# Side-chain replacements in a nanobody against toxin YoeB

The target is the bacterial toxin YoeB: MIEIVYSRSFLKDAKHLPAATQTKLADVIVLLSIHPFDTRLHTKKLSGELTGYFSCRITRDWRVIFLFHDKDTIELLAVGHRKDMYR

The starting nanobody, numbered sequentially rather than by an antibody scheme, is: EVQLVESGGGLVQPGRSLTLSCAASGSISSLNIMGWYRQAPGKQRELVAAIGISFIYYADSVKGRFTISRDNAKNSIYLQMNSLRPEDTALYYCARIVPTFGITHYWGQGTQVTVSS

The predicted pose of the binder on its target:
């Protein structure tokens, strides 16, 4: 399984999620550690100012932003509503 | 405080089936992502199957032969193992998988499955 590291920003964001979204976030984090490109995650490579980062989906409206430190480690950077996640 | 108790292991011939059970006892936390792992002698523990709130995962080596299921009323998960092969021989562990401070596992004691002629 891939190691998961949590940024302080991610932990702050996660505390403020709706309870149902926090529950689904738990599934997403475990699935990322198993298979970060599992089709259920809808993982995307980001571009522009976010080049080098990836996003995946918790639900239709909620996203996680992350990066690979290496092939065996992912850092979770942010979680939030899709309308707020991209600058 | 939550303990996991596996059962259903044994010695079986190749091609036969077994069902493993894992019951949770004690106080239960709010997150229930669970899995089956196995460890053969001299090898690392490997994930066999996992069940979350909205996903099921199988390792490629067991896909189509093993089925994970959950009974929330009994706080239990099961692993139906069909078409068993000698390479399935291992100590099978039930685990709770908790995505806090990395990924934390809470392990059962394990149940032995031996597939041999």
């Amino acid at each position: 399984m891939i190691e998961i590291v949590y940024s302080r920003s991610f932990l702050k964001d996660a505390k403020h999620l709706p309870a149902a979204t926090q529950t689904k976030l738990a599934d997403v984090i475990v699935l990322l550690s198993i298979h970060p490109f599992d089709t259920r995650l809808h993982t995307k490579k980001l571009s522009g100012e976010l080049t080098g980062y990836f996003s995946c989906r918790i639900t239709r409206d909620w996203r996680v932003i992350f990066l690979f430190h290496d092939k065996d480690t992912i850092e979770l950077l942010a979680v939030g509503h899709r309308k707020d996640m991209y600058r | 405080e939550v303990q996991l108790v596996e059962s259903g292991g044994g010695l079986v011939q190749p091609g036969r089936s077994l069902t493993l059970s894992c019951a949770a006892s004690g106080s239960i936390s709010s997150l229930n992502i669970m899995g089956w792992y196995r460890q053969a002698p001299g090898k690392q523990r490997e994930l066999v199957a996992a069940i979350g709130i909205s996903f099921i995962y199988y390792a490629d080596s067991v896909k189509g032969r093993f089925t994970i299921s959950r009974d929330n009323a009994k706080n239990s998960i099961y692993l139906q193992m069909n078409s068993l092969r000698p390479e399935d021989t291992a100590l099978y562990y039930c685990a709770r998988i908790v995505p806090t401070f990395g990924i934390t596992h809470y392990w059962g004691q394990g149940t032995q499955v031996t597939v041999s002629s």

Every structure and effect on binding described here comes from computation, not experiment.

## Candidate 1

Our model suggests that replacing binder Ile53 with Pro and Phe55 with Leu greatly hinders recognition of the target. In the starting design, these CDR2 residues lie against a target helix: Ile53 touches Thr23 and Asp27, while Phe55 covers Asp27, Val30 and Leu31. The variant has no reliable placement. Proline may disturb the backbone hydrogen bond from position 53 to target Asp27, and leucine may cover less surface, but their effects cannot be separated.

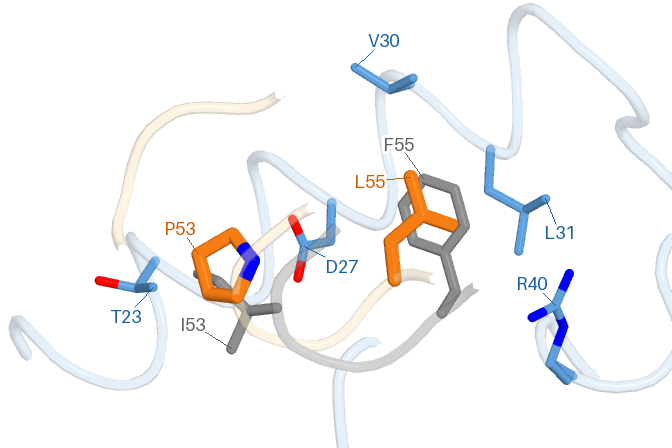
Ile53 to Pro and Phe55 to Leu near target Thr23, Asp27, Val30 and Leu31, with old side chains gray, new ones orange and target residues blue. Only one of the repeated predictions is pictured each time, with dashes for its possible hydrogen bonds; the discussion ignores those that don't recur across predictions.

## Candidate 2

The predicted verdict on Leu31 to Ile with Ile53 to Val is essentially unchanged binding. Binder position 31 loses a glancing contact with target Thr23. The shorter Val53 no longer rests against target Asp27, but keeps its backbone hydrogen bond there and still touches Thr23. The lost contacts appear dispensable, and the starting design remains the current lead.

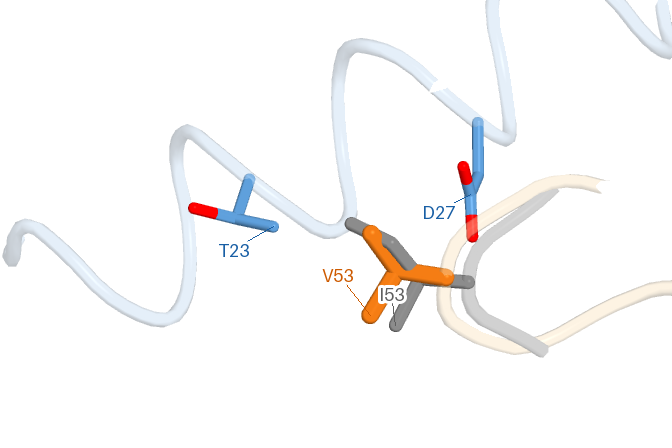
Ile53 to Val beside target Thr23 and Asp27.

## Candidate 3

With Tyr57 to Phe, predicted affinity rises above that of the current lead. Both rings lie against target Ile34, so the contacts do not explain the gain. Removing the hydroxyl may spare the cost of stripping water from a polar group beside a nonpolar surface. This candidate becomes the current lead.

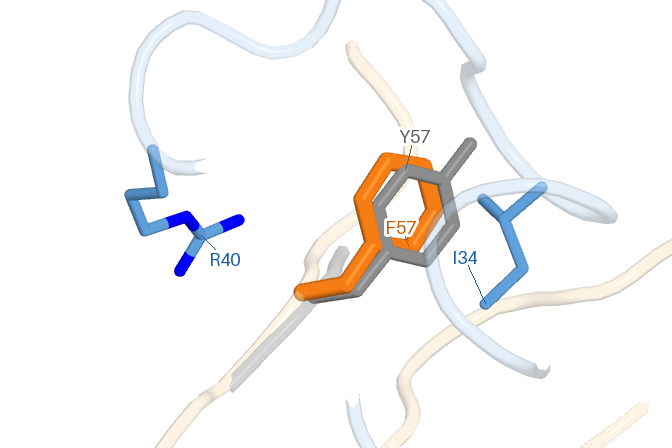
Tyr57 to Phe beside target Ile34 and Arg40.

## Candidate 4

Carrying Ile33 to Asn and Gly52 to His, the binder is expected to bind far worse than the current lead. Ile33, in CDR1, normally meets target Ala26 and Val30, while Gly52, in CDR2, grazes target Asp27. No convincing complex emerges. A polar amide may suit the nonpolar patch poorly, and histidine may crowd the helix; either could be responsible.

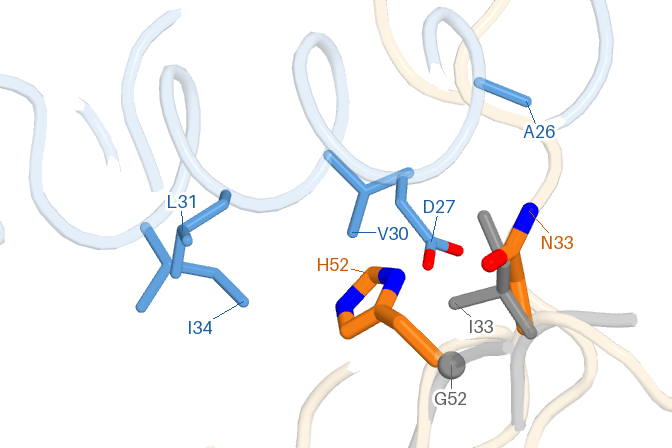
Ile33 to Asn and Gly52 to His, laid onto the earlier pose near target Ala26, Asp27 and Val30.

## Candidate 5

The Ile33 to Leu variant is predicted to bind much less tightly than the current lead. Leucine is similarly hydrophobic, yet the model cannot place this binder with confidence. The fit against target Ala26 and Val30, or the shape of CDR1 itself, may depend on isoleucine branching close to the backbone.

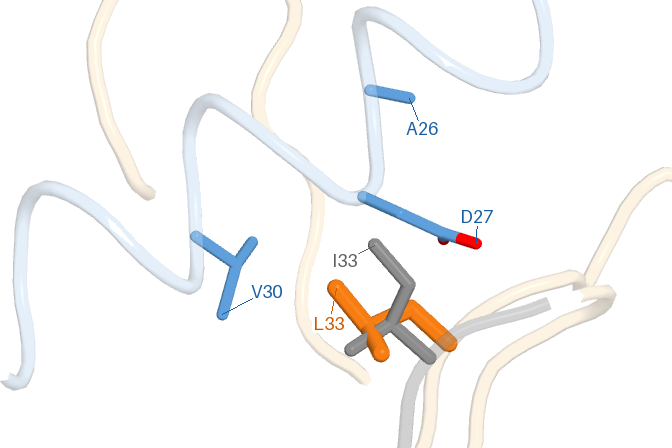
Ile33 to Leu beside target Ala26, Asp27 and Val30.

## Candidate 6

Gly102 to Val with Ile103 to Leu is a large predicted loss for binding. In the current lead's CDR3, Gly102 forms a backbone hydrogen bond to target Tyr6, and Ile103 sits between the target's strand (Ile4) and helix (Val30 and Ser33). The variant's position is uncertain. Valine may restrict a backbone shape that glycine allows, or leucine may fit poorly between strand and helix.

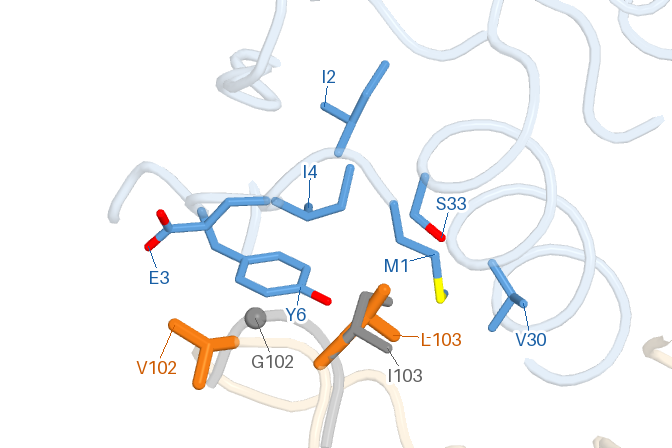
Gly102 to Val and Ile103 to Leu near target Ile4, Tyr6, Val30 and Ser33.

## Candidate 7

Our model suggests that Gly52 to Asn severely hinders recognition relative to the current lead. Glycine only brushes target Asp27, yet replacing it leaves no dependable binding arrangement. A residue with little contact can still matter, perhaps by leaving room for its neighbors to reach the target.

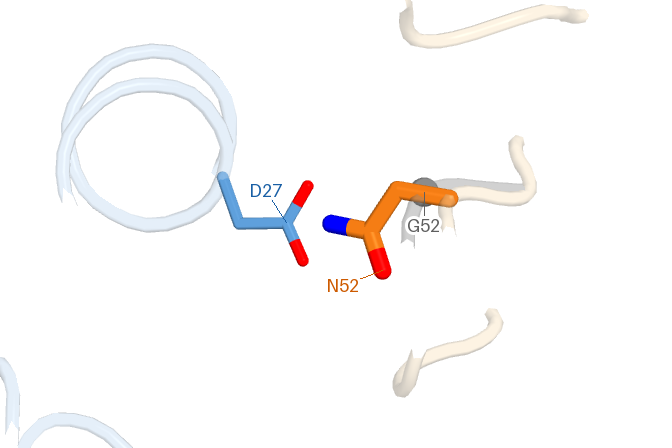
Gly52 to Asn, overlaid on the earlier pose beside target Asp27.

## Candidate 8

The computed verdict on Phe57 to Val is roughly unchanged binding. Valine still touches target Ile34, and binder Phe55 gains contact with target Val30. A small nonpolar side chain thus seems sufficient at position 57. The current lead keeps Phe57.

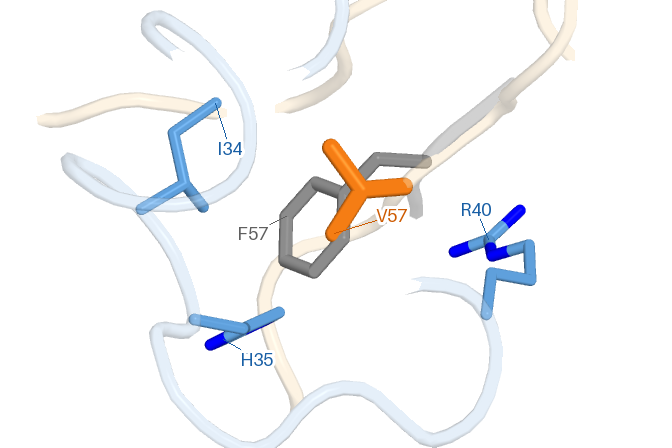
Phe57 to Val near target Ile34, His35 and Arg40.

## Candidate 9

With Phe55 to His, predicted affinity sinks far below that of the current lead. There, the phenyl ring rests on target Asp27 and Leu31; with histidine, the model finds no trustworthy fit. The smaller, more polar ring is probably a poor cover for the target's leucine.

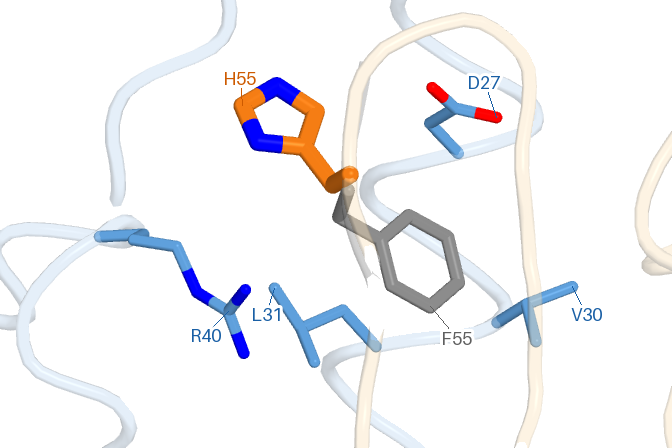
Phe55 to His, laid onto the earlier pose near target Asp27, Val30 and Leu31.

## Candidate 10

Carrying Ile56 to Thr, the binder is expected to bind worse than the current lead. The backbone hydrogen bond from this CDR2 position to target Arg40 persists, so the contacts leave the decline unexplained. Isoleucine's larger nonpolar side chain may help support the loop.

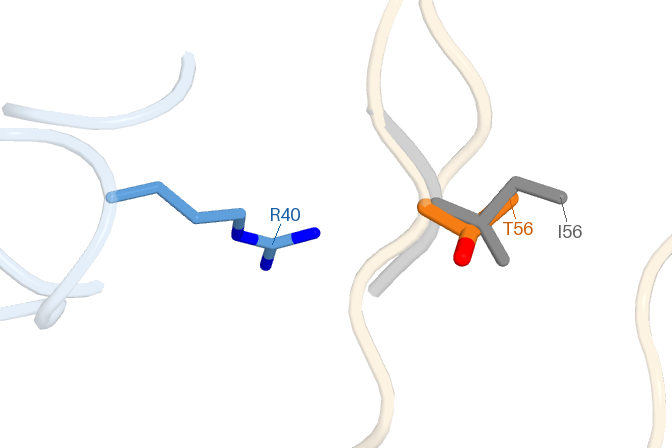
Ile56 to Thr beside target Arg40.

## Candidate 11

The Gly52 to Tyr variant is modelled as binding far less tightly than the current lead. A bulky ring now occupies a position that previously just reached target Asp27, and the complex cannot be modelled reliably. As with asparagine, crowding or an altered loop shape is a plausible cause.

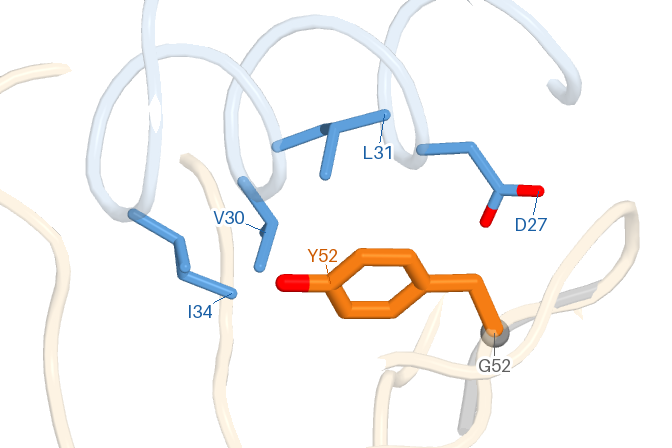
Gly52 to Tyr, overlaid on the earlier pose near target Asp27, Val30, Leu31 and Ile34.

## Candidate 12

Ile53 to Ser is a predicted gain for binding. Serine keeps the backbone hydrogen bond to target Asp27 and adds another through its side chain. It gives up contact with target Thr23, which binder Leu31 now covers. A small hydroxyl donor probably suits the carboxylate better than a hydrocarbon does. This candidate, with Ser53 and Phe57, becomes the current lead.

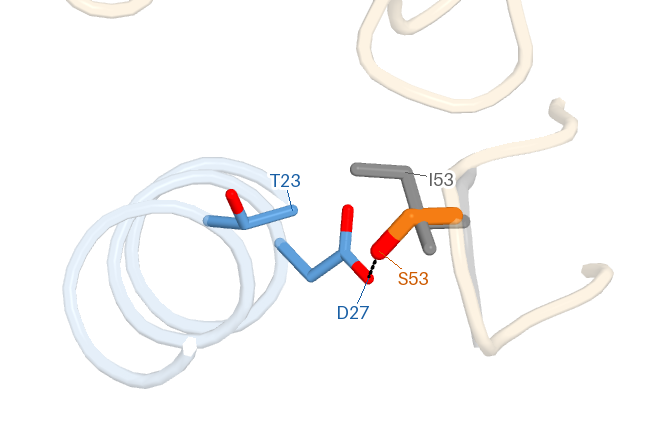
Ile53 to Ser beside target Thr23 and Asp27.

## Candidate 13

Our model suggests that Ser53 to Arg strongly hinders recognition of the target. Serine's hydrogen bonding to target Asp27 gives way to an interface too uncertain to interpret. Although arginine could in principle form a salt bridge, it may be too long for a site that accepts serine, valine and isoleucine. Ser53 stays.

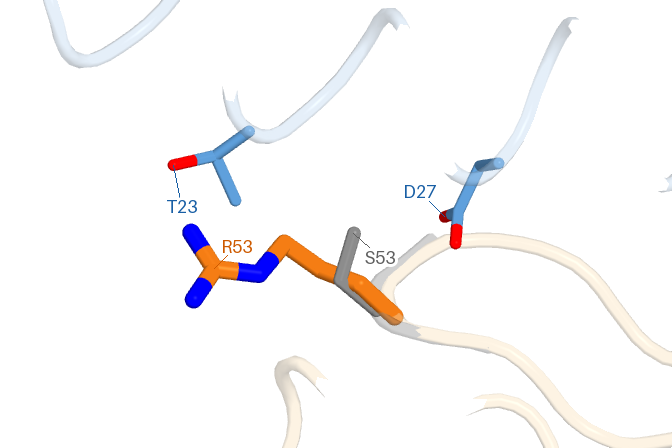
Ser53 to Arg beside target Thr23 and Asp27.

## Candidate 14

The predicted verdict on Leu31 to Thr with Thr100 to Arg is improved binding. In CDR1, Thr31 rests against target Thr23 as leucine does; in CDR3, position 100 still only skims target Tyr6. These contacts do not explain the improvement, and neither replacement can be credited alone. Both enter the current lead.

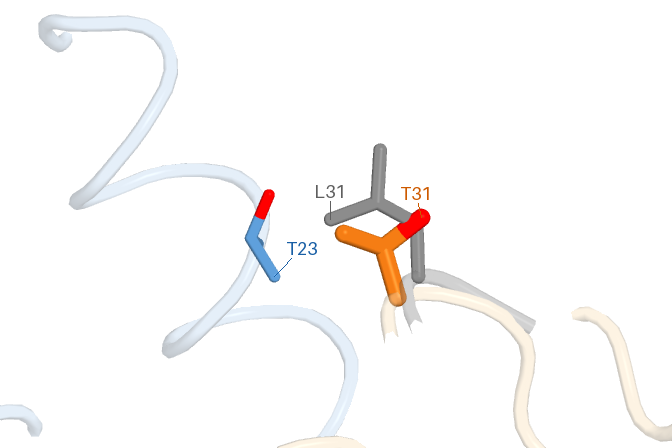
Binder Leu31 to Thr beside target Thr23.

## Candidate 15

With Pro99 to Tyr, computed affinity falls far below that of the current lead. This CDR3 proline nestles against target Ala26, Ile29 and Val30 while its backbone hydrogen-bonds to target Tyr6. The variant has no well-defined placement, possibly because tyrosine overfills the space and removes proline's restraint on the loop.

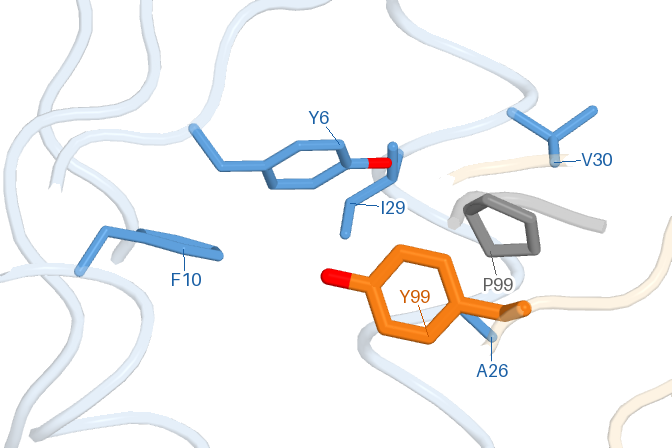
Pro99 to Tyr, laid onto the earlier pose near target Tyr6, Phe10, Ala26, Ile29 and Val30.

## Candidate 16

Carrying Gly52 to Ala and Ser53 to Asp, the binder is predicted to bind far worse than the current lead. Ala52 still grazes target Asp27, but Asp53 trades serine's hydrogen bonds for a negative charge close to that carboxylate. Binder Phe55 gains contact with target Val30 and Ile34, while binder Thr31 leaves target Thr23. Repulsion is a likely contributor, although alanine's added methyl may also matter. Neither replacement is kept.

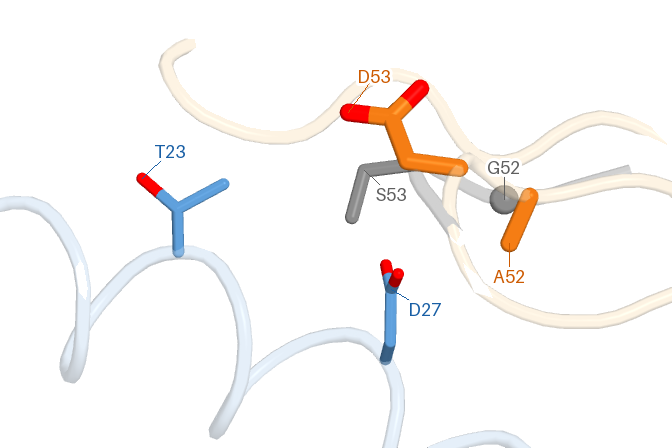
Gly52 to Ala and Ser53 to Asp near target Thr23 and Asp27.

## What the predictions favor

The best design overall is candidate 14, which combines Leu31 to Thr, Ile53 to Ser, Tyr57 to Phe and Thr100 to Arg. It is predicted to bind far better than the starting design, and its interface is modelled with confidence.

Its sequence is: EVQLVESGGGLVQPGRSLTLSCAASGSISSTNIMGWYRQAPGKQRELVAAIGSSFIFYADSVKGRFTISRDNAKNSIYLQMNSLRPEDTALYYCARIVPRFGITHYWGQGTQVTVSS

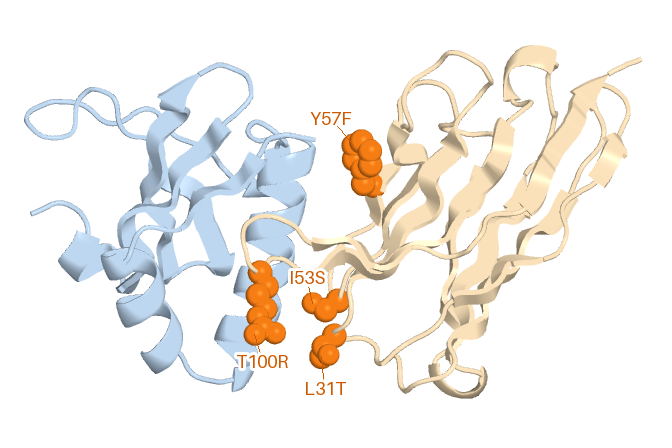
The final complex, with the target pale blue, the binder pale orange and side chains that differ from the start as orange spheres.

The predictions favor closely fitted nonpolar side chains around target Val30, supplied by binder Ile33, Ile97, Pro99 and Ile103. Binder Phe55 covers target Leu31, and either Phe or Val at position 57 suits target Ile34. Framework residues Tyr37 and Leu47 add contacts but, like Ile97, are untested.

At target Asp27, the preferred partner is a small, neutral hydrogen-bond donor at binder position 53, alongside Ser54 and with glycine at 52. Backbone hydrogen bonds also join binder Pro99 and Gly102 to target Tyr6, and binder Ile56 to target Arg40. Thr31 and Arg100 are supported only as a pair.

The predictions disfavor added bulk at binder positions 52 and 99, Leu at 33, Arg at 53, His at 55 and Thr at 56. Asn at 33, Pro or Asp at 53, Leu at 55 and changes to Gly102 and Ile103 also warrant caution, though that evidence comes only from paired replacements.